Interviewer: A phenylalanine on a loop marks this site on the target, a TIGR03086 family metal-binding protein from Actinomycetes.

The target sequence is: MNSTISSRYRRLSQQLSAAVDDLPTEAWNAPTPCEGWTVRDVLQHIVDTQRDFLGRHVDLEPATGEVRRDWENVRTLAQSVLADERGATSFEGFFGPTTIAEVVDRFYGMDLLVHRWDIARGAGTTAHQRLDDTDAAHYLEAARSHGDTLRMDGICGPEVPAPVDATTGERLLAFLGRDPRS

The starting minibinder, of 91 residues, is: SVLDGVKTLPELLAAVFAQVAERMDPEDGEALLRDGEDFLEENAGKSTAEILDNLLDLFEDHDVDIDNHGLSDFFGFFFPNFYRRYRKRRQ

Structure prediction before any mutation:
């Protein structure tokens, strides 16, 4: 049903799992580009927001309290929902009528991409810092389409000038107030 | 849509207060709208971080449930520090 969204989520969630699996023990408490957030805090945020959203629409098992396990559990659930009719479930969202799949892609998929960079920067794991050009283009187009609304200060910070030779991933990060070569 | 033409945090919050108040009992909604107007005046010129800090108290005082309006997805994405602190207060 939502093969493009489902495939994108699967790819992004696998990339995040790989980044988490590669974390050295000491990196969990490292600061990230998200001011005041450790690597652990960023992953916990990803878990919490997806669990809160999915739990409004489907039954959840209780969180274990162990963030790696809770991440693997929530991404498995999200993938199953996106793969079946539940992904097309309609409801009244903040921006009007929407579906589970559309909300997951718009917000939680983008978080998987951008926050993987935050985690990898905090951990110093260069192998996980490159954002796929196609996925970055998708989310950059989406972010620009909400331009004036999304440019409010205090979340992303002011847009950072992109380097002259920026990749699409770097352009997305810069749009969201991150310095991609800091 | 609810956010058509919204370009600033005060405009966003005014729209949020209106949408939340519509779904409360009328007396509770009117109280939120009055306190929301006072909130925006009292916080004029403050940084976004300061405004969002103070917003936690306003939402707690009025028992605002942002899940009922799909706002939790919006705040979770655009204001994650606020959302994390909001969640802790609601626990």

How do they meet?

Designer: That phenylalanine is the target's Phe94, and several binder side chains gather around it. Elsewhere the target offers Trp37, Phe107, Met152 and a run of aspartates. All the structures and effects on binding are computed rather than measured, so they may be mistaken.

Interviewer: What does Q19F do in the binder's first helix?

Designer: It is expected to enhance affinity, and becomes the baseline. Gln19 lies against the target's Phe94, while Phe19 covers Gly93 as well. A flat ring probably suits this loop better than a polar amide, and the gain comes despite lost polar contacts with the target's Arg56.

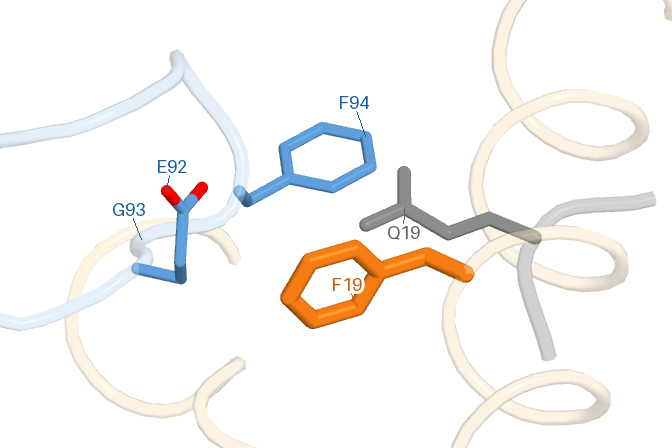
Q19F, with the old side chain in gray, the new one in orange, and target residues Glu92, Gly93 and Phe94 in blue. These views use one predicted model apiece and draw its polar contacts as dashes; a bond that most other predictions lack is treated as absent in the text.

Interviewer: And A15K, a turn away?

Designer: Predicted affinity hardly moves, so Ala15 stays. Either residue touches the target's Phe94, and the lysine's charge finds no partner.

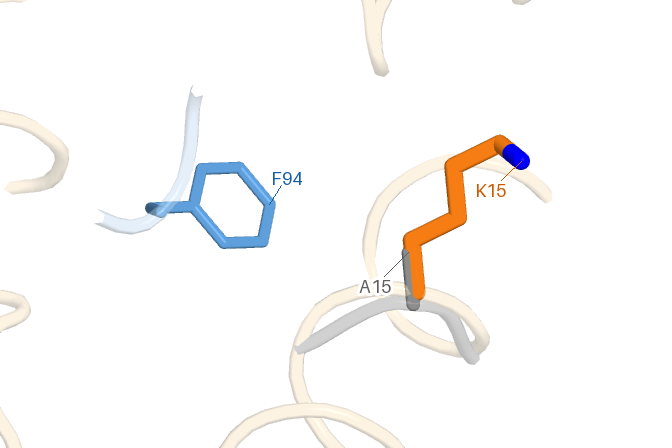
A15K beside the target's Phe94.

Interviewer: How does L71P fare in helix 4?

Designer: This mutant is expected to be a far weaker binder. Proline still meets the target's Phe94, as leucine does, but the binder shifts and loses contacts elsewhere, including with the target's Val103 and Gly154. Proline may distort the backbone here.

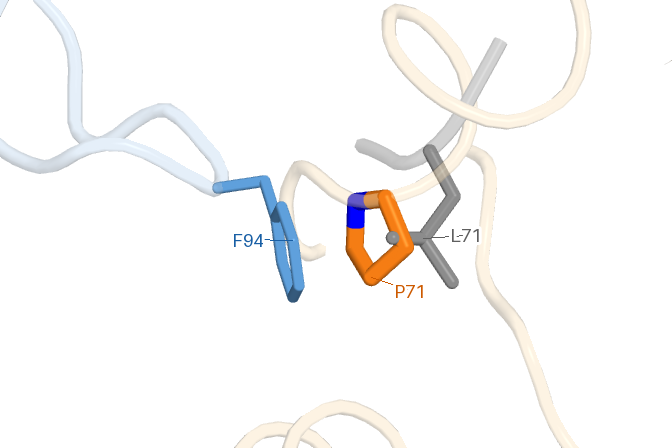
L71P next to the target's Phe94.

Interviewer: What about N81V in helix 5?

Designer: It is expected to reduce affinity, so Asn81 remains. Asparagine both rests against the target's Trp37 and hydrogen-bonds to it. Valine keeps the packing but cannot make that bond, which likely accounts for the loss.

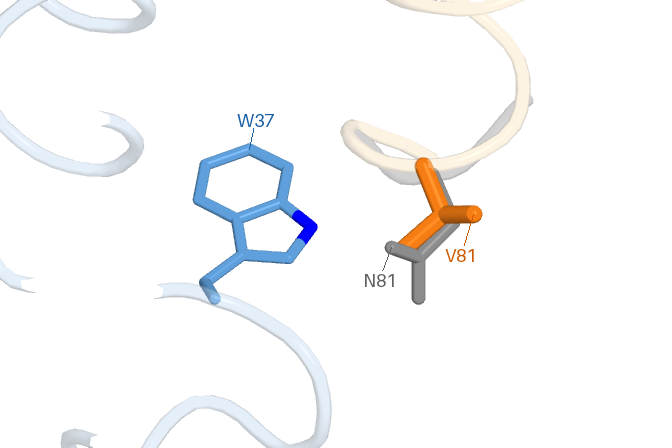
N81V with the target's Trp37.

Interviewer: Back in helix 1, what comes of F19I?

Designer: A much weaker binder is expected. Isoleucine keeps contact with the target's Phe94 but gives up Gly93. Being hydrophobic is apparently not enough, and the ring's reach and flatness seem to matter.

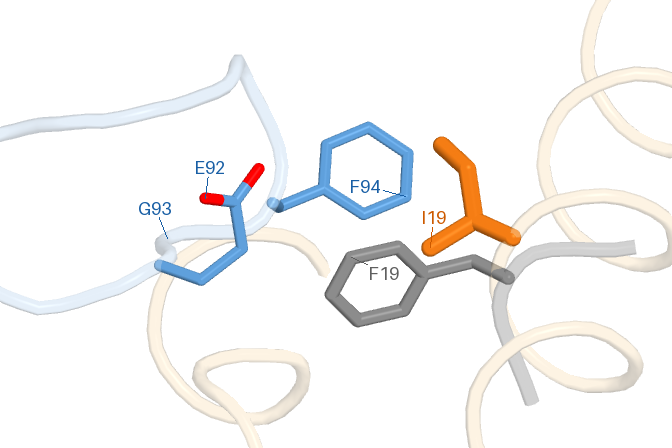
F19I near the target's Glu92, Gly93 and Phe94.

Interviewer: What happens with A15W/T48Q/L71D?

Designer: Together they are expected to reduce affinity sharply. In the baseline, Ala15 and Leu71 touch the target's Phe94, and Thr48 in helix 3 hydrogen-bonds to the backbone of the target's Asp153. The mutant cannot be placed reliably on the target, so its contacts are unknown. Putting a charge against Phe94 could be costly, but no single mutation can be blamed.

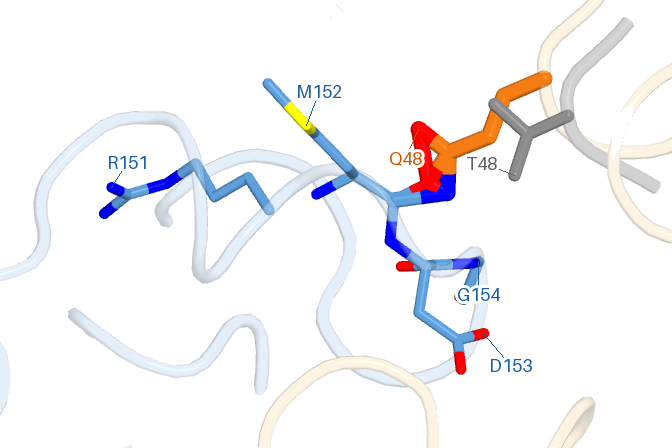
T48Q with the target's Arg151, Met152, Asp153 and Gly154.

Interviewer: And A15P alone?

Designer: This is expected to be a stronger binder, and it joins Q19F in the baseline. Proline, like alanine, sits against the target's Phe94, perhaps more snugly. Elsewhere the binder's Leu9 and Thr48 reach the target's Met152 and its Phe79 meets the target's Thr149, while Leu12 leaves Met152 and Thr48 lets go of Asp153. The benefit may lie partly in that rearrangement.

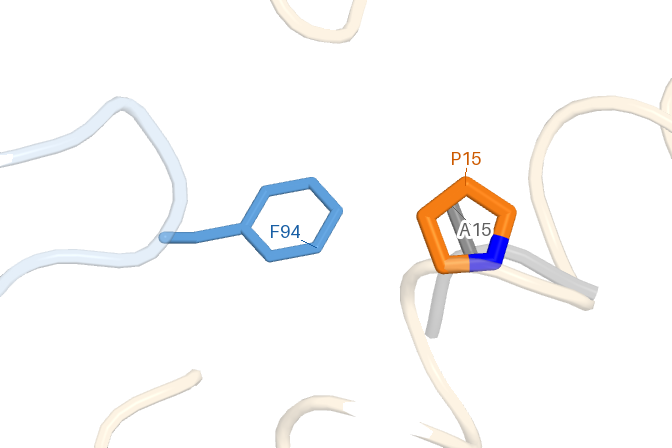
A15P beside the target's Phe94.

Interviewer: How about L3M/T48I/L71F?

Designer: The combination is expected to reduce affinity and is left behind. In the binder's opening loop, Met3 retains the target's Phe95 and Thr149 but loses His146. Ile48 and Phe71 keep their predecessors' target partners, Met152 and Phe94. The binder's Lys7 and Asn81 also lose polar bonds to the target's Asp148 and Asp153, respectively. Which mutation is responsible stays open.

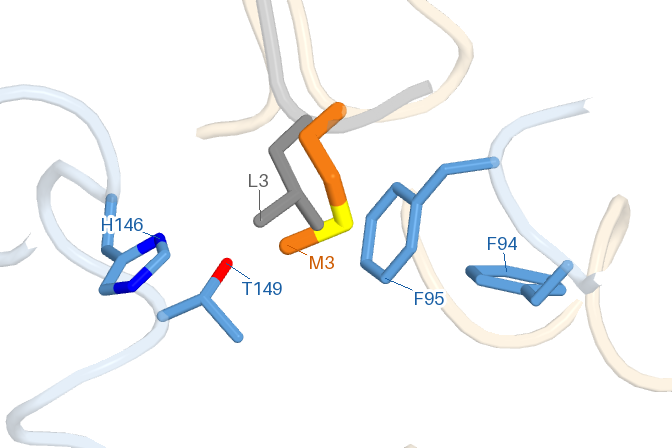
L3M among the target's Phe94, Phe95, His146 and Thr149.

Interviewer: What does D67V/N68K/F74P give?

Designer: About the same predicted affinity, so the baseline holds. In a binder loop, Val67 removes a negative charge near the target's Asp52, but Lys68 only grazes the target's Arg56, to which Asn68 hydrogen-bonds. Pro74 in helix 4 keeps the contacts of Phe74 with the target's Phe94 and Phe95. Gains and losses may cancel.

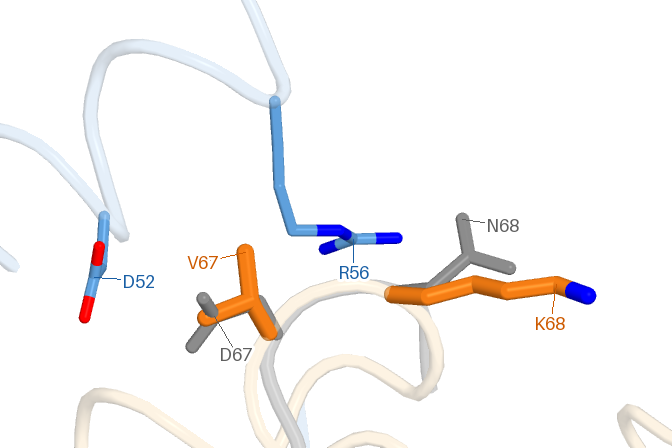
D67V/N68K with the target's Asp52 and Arg56.

Interviewer: And D67I/D73P/F74L?

Designer: This set is expected to enhance affinity, and all three mutations enter the baseline. Ile67 lies against the target's Asp52 without the aspartate's like charge, though a backbone hydrogen bond to Arg56 goes. In helix 4, Pro73 adds the target's Phe53 to the Val103 and Phe107 that Asp73 touches, while Leu74 still meets Phe94 and Phe95. Removing acids from beside an acid and a hydrophobic patch plausibly helps, but the result belongs to the group.

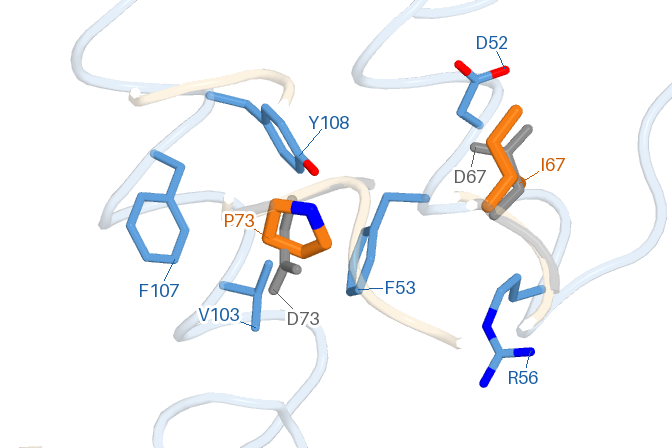
D67I/D73P with the target's Asp52, Phe53, Arg56, Val103, Phe107 and Tyr108.

Interviewer: What is the effect of V2I/V6A/F19W?

Designer: The mutant is expected to bind about as well, and is not kept. Trp19 extends beyond the target's Gly93 and Phe94 to Glu92. Meanwhile Ile2 loses the target's Phe95, and Ala6 gives up valine's faint contacts around Met152. A larger ring at 19 seems tolerated, at least in this company.

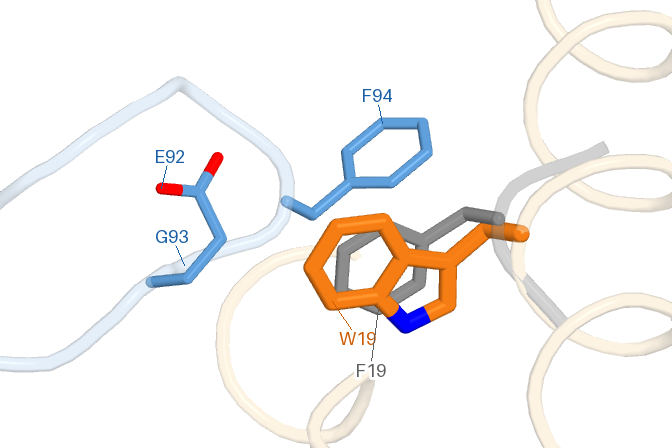
F19W near the target's Glu92, Gly93 and Phe94.

Interviewer: What about R84K in helix 5?

Designer: No real change in affinity is expected, and Arg84 stays. Lysine preserves the packing against the target's Trp37 and the salt bridge to Asp41. It loses arginine's hydrogen bond to the target's Gly36 backbone, which therefore looks dispensable.

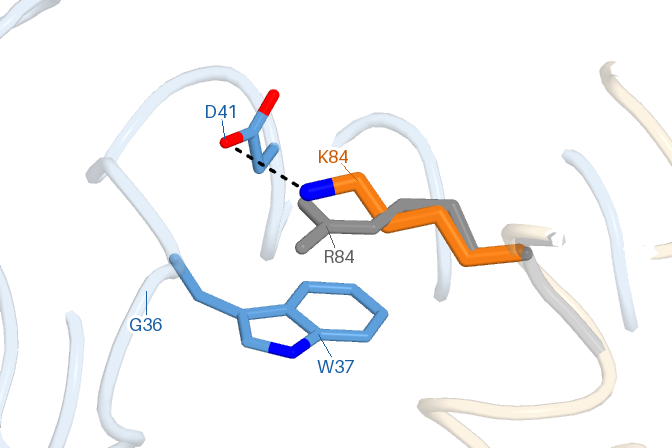
R84K with the target's Gly36, Trp37 and Asp41.

Interviewer: How does N68L/F77P/R87L compare?

Designer: It comes out level in predicted affinity, leaving the baseline in place. Leu68 keeps the backbone hydrogen bond to the target's Arg56. In helix 4, Pro77 holds the target's Phe107 but trades Met110, Asp111 and Leu150 for Tyr108. In helix 5, Leu87 forfeits salt bridges to the target's Asp48 and Asp52. The contacts do not explain why these losses cost so little.

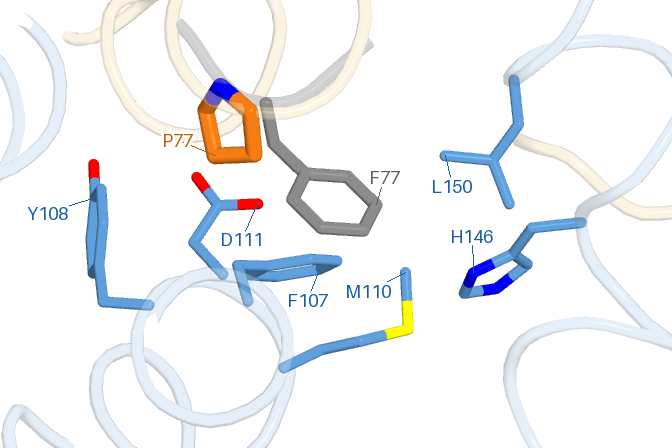
F77P among the target's Phe107, Tyr108, Met110, Asp111, His146 and Leu150.

Interviewer: And restoring phenylalanine with L74F?

Designer: That is expected to leave affinity much as it is, so Leu74 remains. Both side chains lie against the target's Phe94 and Phe95. This suggests that the earlier gain comes from D67I, D73P or both.

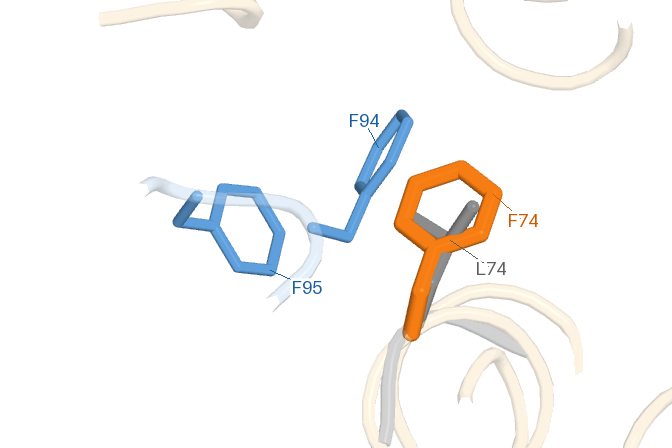
L74F beside the target's Phe94 and Phe95.

Interviewer: What does L52M do in helix 3?

Designer: The mutant is expected to be neither a stronger nor a weaker binder, and is set aside. The binder's Leu52 only brushes the target's Asp153, and methionine makes no lasting contact, so the position appears peripheral.

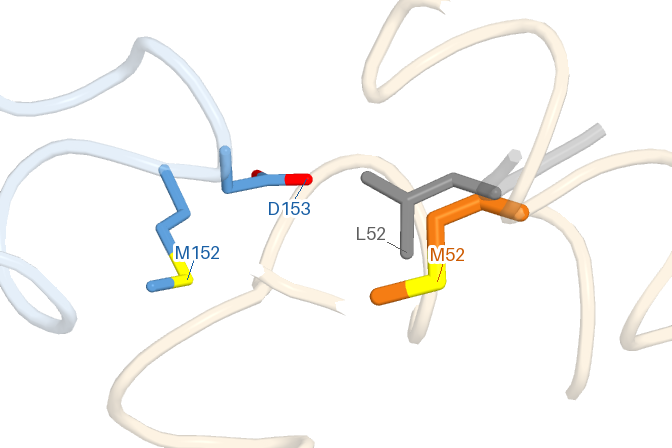
L52M near the target's Met152 and Asp153.

Interviewer: And K7N in the opening loop?

Designer: Predicted affinity is essentially unchanged, and Lys7 stays. In this baseline lysine just skims the target's Asp148 and Met152, and asparagine does likewise.

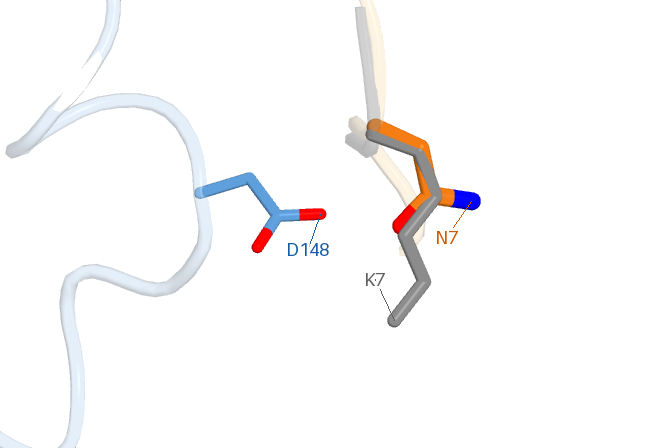
K7N with the target's Asp148.

Interviewer: What about K7H?

Designer: It too is expected to match the baseline in affinity, and is not adopted. Histidine turns a glancing contact with the target's Asp148 into a hydrogen bond, which may gain little because water competes for the same groups.

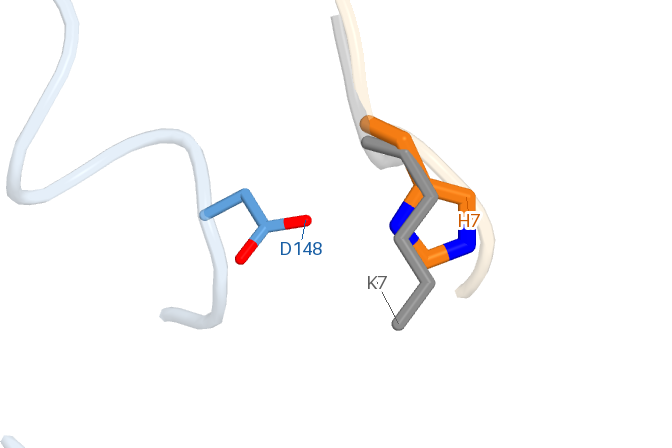
K7H with the target's Asp148.

Interviewer: Which design ranks highest overall?

Designer: The one carrying A15P/Q19F/D67I/D73P/F74L, which is expected to be a far stronger binder than the start.

Its sequence is: SVLDGVKTLPELLAPVFAFVAERMDPEDGEALLRDGEDFLEENAGKSTAEILDNLLDLFEDHDVDIINHGLSPLFGFFFPNFYRRYRKRRQ

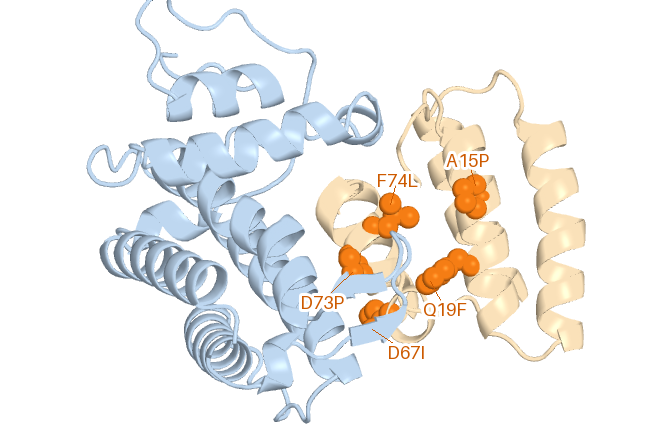
The final complex, with the target in pale blue, the binder in pale orange, and side chains that differ from the start as orange spheres.

Interviewer: So what does this target want from a binder?

Designer: The predictions favor a nonpolar enclosure for the target's Phe94, with an aromatic ring at binder position 19, proline at 15, leucine at 71, and leucine or phenylalanine at 74. They favor isoleucine at 67 and proline at 73, taken together, over aspartates facing the target's Asp52 and its Phe107 patch. Near the target's Trp37, they prefer a hydrogen-bonding asparagine at 81 and accept arginine or lysine at 84.

The binder's Phe77, Phe78 and Phe79 cover the target's Phe107 and the stretch around Leu150, although 77 tolerates proline in one combination and the other two are untested. Changes at 7 and 52 make little predicted difference. The models argue against isoleucine at 19, valine at 81 and proline at 71, so even a residue that suits one spot beside Phe94 has to be judged afresh at the next.